The target was a putative quinol monooxygenase from Alphaproteobacteria. The site on it was a largely nonpolar surface dotted with acidic residues, built from helices and neighboring strands and loops, and the binder was an antibody Fv.

Target sequence: MNANGENAGECEICLVARLVPKTGQAAALADAVLSIVDDVLQEDGCIAYIPHVAKGGTGGTGATGEVIMYEVWANQATLDAHAAGPNLGRLVIRFDELLAEPLQLEVLQRIG

Starting Fv: VH: EVQLVESGGGLVQPGGSLRLSCAASGFTYILDVMSWVRQAPGKGLEWVSLILSGGLTYYADSVKGRFIISRDNSKNTLYLQMNSLRAEDTAVYYCARSEIFQPMDVWGQGTTVTVSS VL: DIQLTQSPSFLSASVGDRVTITCRASQGVSRLLAWYQQKPGKAPKLLIYGASYLQSGVPSRFSGSGSGTEFKLTISSLQPEDFATYYCQQYILGTPWTFGQGTRLEIK

All structures and binding effects described here were computed, and none was measured. Numbering runs sequentially along each chain instead of following an antibody scheme. Binder residues are marked VH or VL, and unmarked residues belong to the target.

In the starting model, VH I30 and VH L31 of CDR-H1 covered a hydrophobic patch formed by I13, L79, L105 and V107. CDR-H2 cupped D80, hydrogen bonding to it through the backbone of VH G54, VH G55 and VH L56. VH F101 of CDR-H3 sat among A83, L88, V92, F95 and L103, while the light chain reached I93 and D96. Each mutant was built on and compared with the incumbent, meaning the best design up to that point.

The first mutant, VH L31H/L52Y/G54T, was computed to be strongly unfavorable. In the incumbent, VH L31 lay against L79 and L105, and the other two positions met D80. The mutant could not be placed reliably, so its contacts were unknown. A polar ring on the hydrophobic patch and crowding around D80 were both plausible causes.

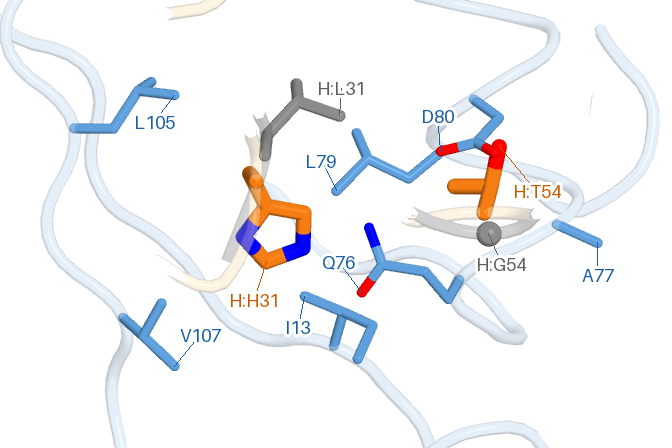
VH L31H/G54T laid onto the incumbent's pose near L79, D80 and L105, with old side chains in gray, new ones in orange and target residues in blue. Throughout, dashed lines are the polar contacts of just the one model drawn; the text follows the consensus of the predictions, so the two can differ.

VH I30V came out about neutral and was not kept. Valine preserved the backbone hydrogen bond to Q76 and the contact with V107, but no longer packed against I13 or Q76. The extra methyl group of isoleucine apparently contributed little.

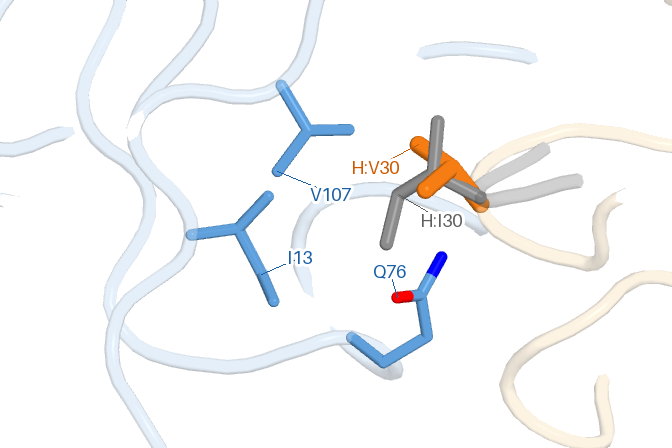
VH I30V beside I13, Q76 and V107.

Pairing VH S53N with VL L93F was computed to be unfavorable. Both positions kept their partners, Q76 and A84 respectively. VH Y58 came away from A84, while VH Y29 reached L105 and VL Y49 reached P102. The larger phenylalanine may have displaced VH Y58, although neither edit was tested alone.

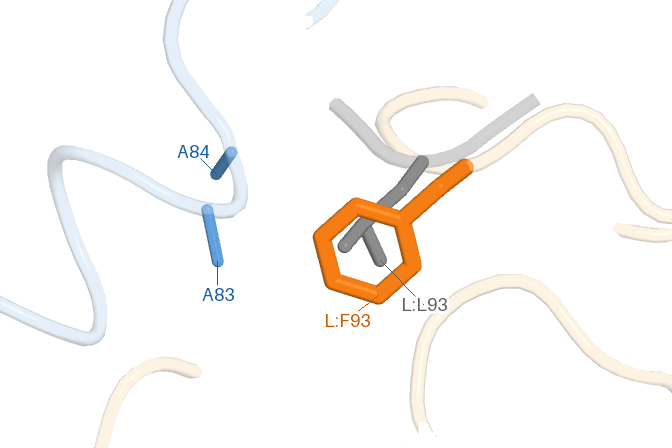
VL L93F next to A83 and A84.

For VH L52N with VL G50D, the computed effect was strongly unfavorable. No dependable pose emerged. VH L52 had rested on D80, and VL G50 had only grazed D96. Asparagine removed nonpolar surface from CDR-H2, and the new aspartate may have been repelled by D96.

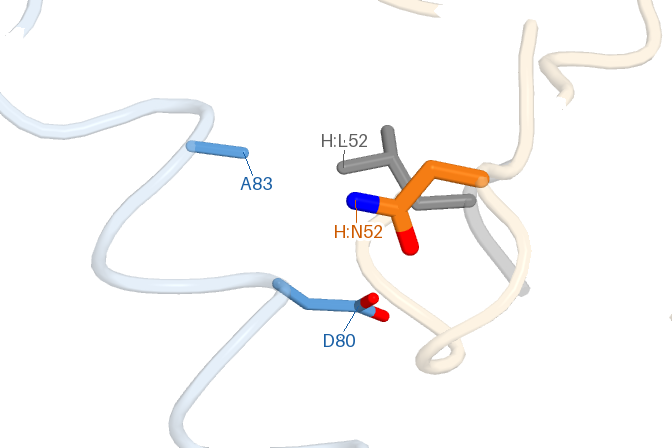
VH L52N overlaid on the incumbent's pose near D80 and A83.

VH S53R/L56I was computed to be unfavorable. Arginine lay against Q76 as serine had, and isoleucine still touched D80 but lost the backbone hydrogen bond to it. VH Y58 also left A84, and VL R31 came close to the like-charged K22. A side chain that branches next to the backbone may have suited this turn poorly.

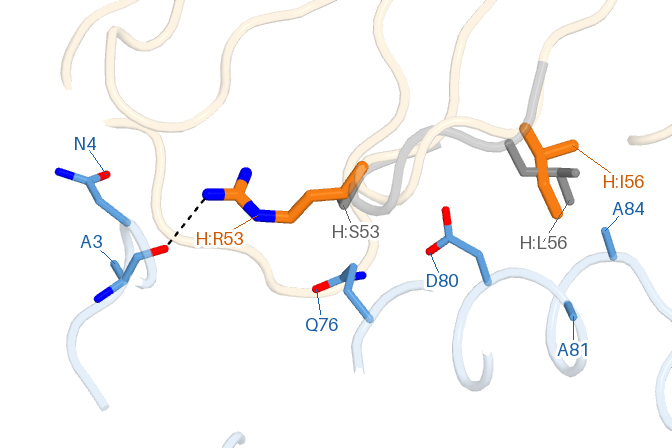
VH S53R/L56I with Q76, D80, A81 and A84.

On its own, VH L52Q was computed to be strongly unfavorable. Glutamine kept leucine's contact with D80 and even added a hydrogen bond to its backbone, while VH S53 lost touch with Q76. Those contacts hardly explained so large a drop. Burying an amide may have cost more in lost hydration than one hydrogen bond could repay.

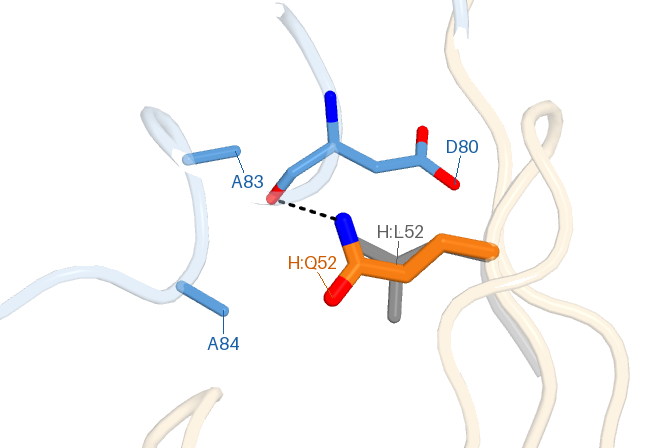
VH L52Q near D80, A83 and A84.

The computed result for VH L52F/G54A was strongly unfavorable. Phenylalanine added A84 to the existing D80 contact, and the new alanine methyl met Q76 and A77. However, the pose shifted, and VH G55 and VH L56 lost their backbone hydrogen bonds to D80. The Fv may have had to move to make room for the added bulk.

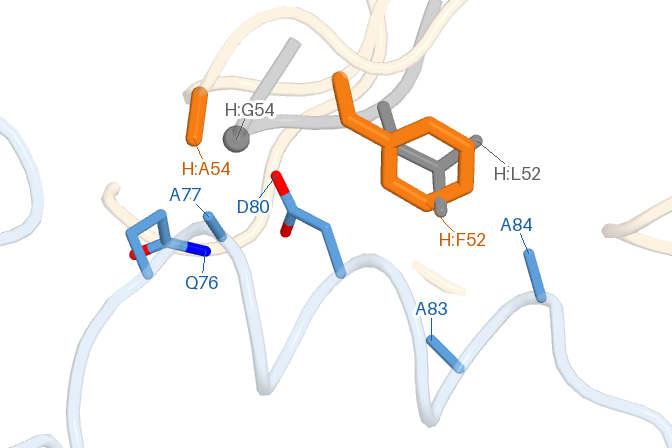
VH L52F/G54A among Q76, A77, D80 and A84.

The single edit VH L56V was computed to be strongly unfavorable. Valine retained both the packing and the backbone hydrogen bond at D80, so the local contacts offered no explanation. Farther off, VH F101 left F95, VL Y53 lost its hydrogen bond to K22, and VL R31 approached that lysine. The shorter, beta-branched side chain may have altered how the whole Fv settled.

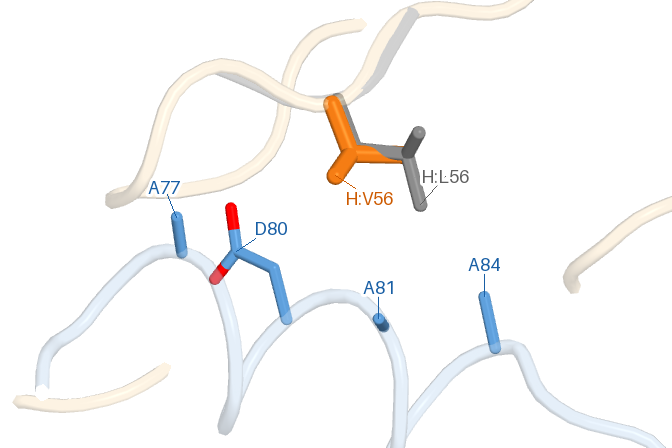
VH L56V beside A77, D80, A81 and A84.

Two leucines became isoleucines in VH L31I/L56I, which was computed to be strongly unfavorable. VH I31 held on to L79 but lost L105, whereas VH I56 kept its D80 contacts and added A81. Since hydrophobicity barely changed, side-chain shape probably mattered at one or both positions.

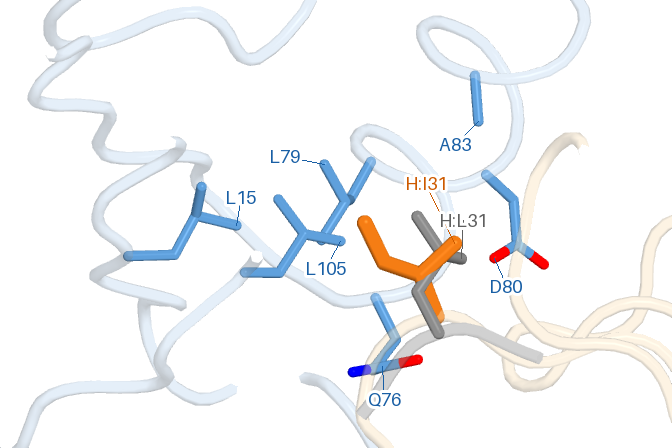
VH L31I with L79, L105 and nearby target residues.

VH S53R/G54F gave a strongly unfavorable computed result. The original residues had met Q76 and D80, but the mutant found no convincing placement. Glycine allows backbone angles that other residues resist, so phenylalanine may have distorted the turn or collided with the target helix.

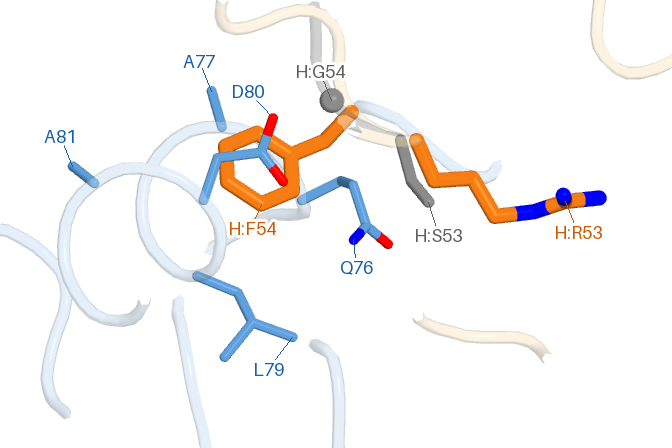
VH S53R/G54F superimposed on the incumbent's pose near Q76, A77 and D80.

Combining VH G54S/Y58L with VL S30R was computed to be strongly unfavorable. These positions had supplied a backbone hydrogen bond to D80, packing against A84 and a hydrogen bond to the I93 backbone, respectively. The new pose was too uncertain to interpret, though losing the glycine was again a suspect.

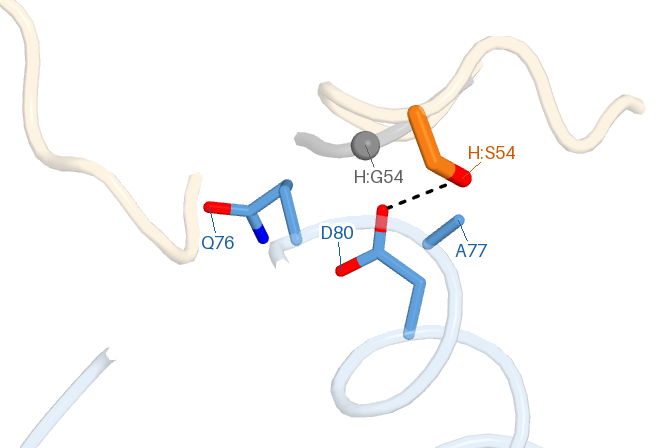
VH G54S near Q76, A77 and D80.

VH L31D with VL G94M was computed to be unfavorable. Aspartate made no stable contact where leucine had covered L79 and L105. Methionine reached G89 from a position that had only brushed A84, and VH I100 picked up L105. These gains probably could not offset placing a charge beside a hydrophobic patch.

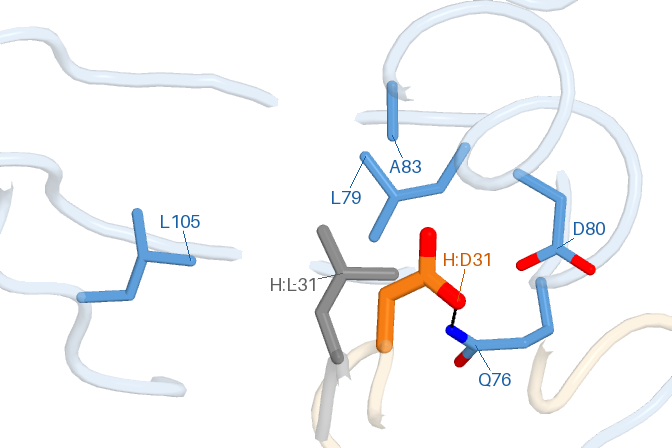
VH L31D with L79, D80 and L105.

The computation for VH I30L/Y58R came out unfavorable. Leucine kept V107 but gave up I13 and Q76, including the backbone hydrogen bond that valine had preserved. Arginine scarcely reached A84, where the tyrosine had rested. Either loss could have been responsible.

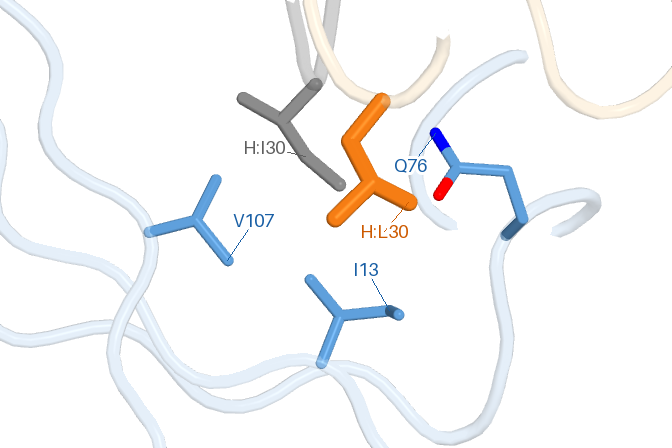
VH I30L beside I13, Q76 and V107.

VL R31T was computed to be favorable, and this mutant replaced the starting design as the incumbent. Threonine lay against D96 just as arginine had, so the contacts did not explain the gain. Arginine had shown no salt bridge to D96 and had drifted toward K22 in several mutants. A compact, neutral residue may simply have been cheaper to hold there.

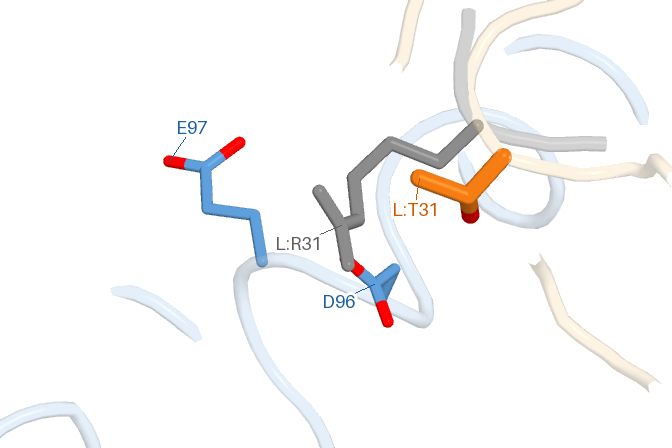
VL R31T next to D96 and E97.

On that background, VH G54A/L56V was computed to be strongly unfavorable. Both original residues had hydrogen bonded to D80 through their backbones, and the mutant yielded no trustworthy pose. This fitted the earlier signs that the turn was sensitive at both positions.

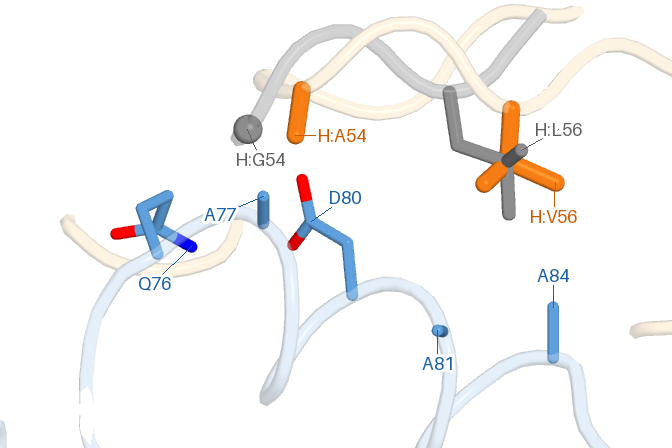
VH G54A/L56V around A77, D80 and A81.

VH Q102F together with VL L32F was computed to be favorable, and both edits were carried forward. The old side chains had only skimmed P102 and V92, respectively. Now VH F102 rested on P102, and VL F32 covered V92 and F95. VH F101 traded V92 for L105, VH L31 gained V107, and VH I100 eased off A83. The rings probably filled loosely packed hydrophobic space, though their separate contributions were unknown.

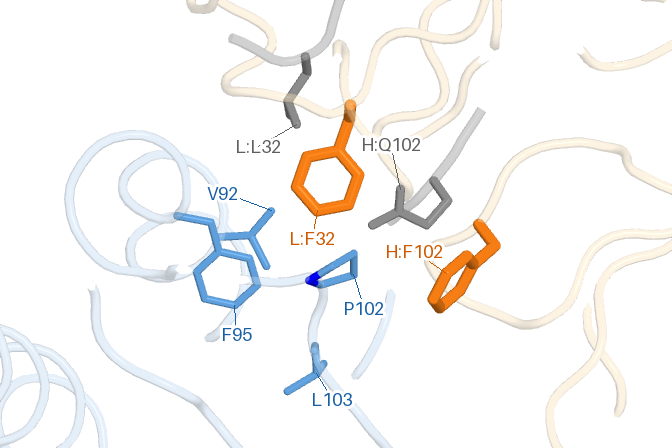
VH Q102F and VL L32F with V92, F95, P102 and L103.

For VH L52F/I100M with VL Y53F, the computed effect was favorable, and all three edits were kept. VH F52 spanned D80 and A84, where leucine had met only D80. VH M100 packed against D80 and A83, replacing an isoleucine that had made only glancing contact. VL F53 gave up a hydrogen bond to the A100 backbone but kept P102 and added E101. As with VH L52F/G54A, the backbone bonds from VH G55 and VH L56 to D80 disappeared. That earlier setback may therefore have reflected the alanine or the different surrounding residues more than the phenylalanine itself.

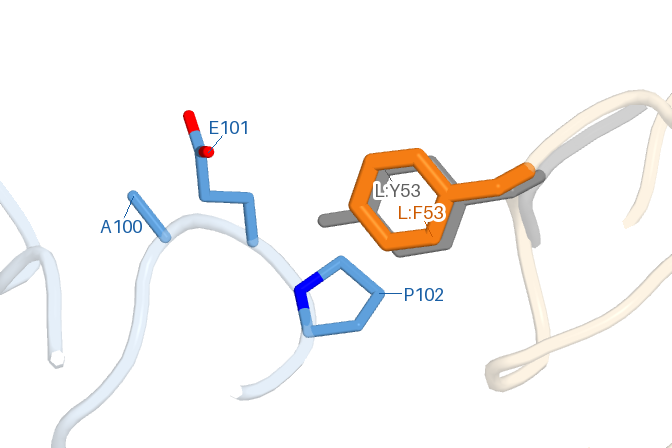
VL Y53F beside A100, E101 and P102.

This last mutant was the best design overall, with predicted binding far more favorable than at the start and a confidently modelled interface. It carried VH L52F/I100M/Q102F and VL R31T/L32F/Y53F.

Final Fv: VH: EVQLVESGGGLVQPGGSLRLSCAASGFTYILDVMSWVRQAPGKGLEWVSLIFSGGLTYYADSVKGRFIISRDNSKNTLYLQMNSLRAEDTAVYYCARSEMFFPMDVWGQGTTVTVSS VL: DIQLTQSPSFLSASVGDRVTITCRASQGVSTFLAWYQQKPGKAPKLLIYGASFLQSGVPSRFSGSGSGTEFKLTISSLQPEDFATYYCQQYILGTPWTFGQGTRLEIK

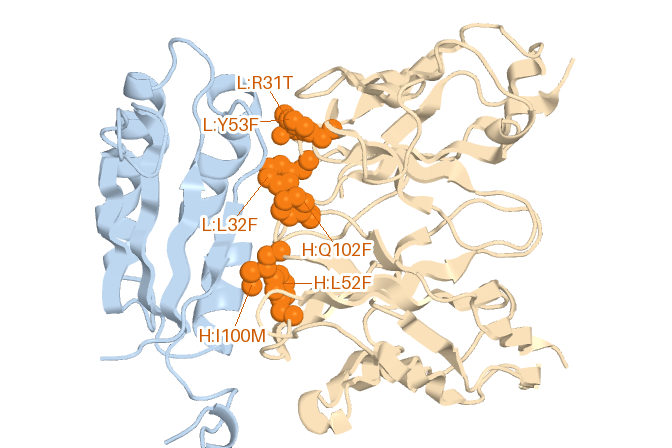
The whole final complex, with the target in pale blue, the Fv in pale orange and side chains that differ from the start as orange spheres.

Taken together, the predictions favored broad, well-shaped hydrophobic coverage of this target. In CDR-H1 that meant isoleucine or valine at VH 30 and leucine at VH 31, over the strand bearing L105 and V107. Around D80 it meant glycine at VH 54, leucine at VH 56 and a nonpolar residue at VH 52, with tyrosine at VH 58 against A84. VH F101, which was never edited, occupied the central hydrophobic patch. Around it, the predictions favored phenylalanines at VL 32 against V92 and F95 and at VH 102 and VL 53 against P102, plus VH F52 and VH M100 on the D80 helix, although these were supported only in groups. At VL 31, beside D96, threonine was preferred to arginine.

The clearest things to avoid, each computed to be strongly unfavorable alone, were glutamine at VH 52 and valine at VH 56. Every mutant that replaced VH G54 or VH L31, or put isoleucine at VH 56, also fared worse, though always alongside other edits. An added hydrogen bond or contact did not by itself promise better predicted binding.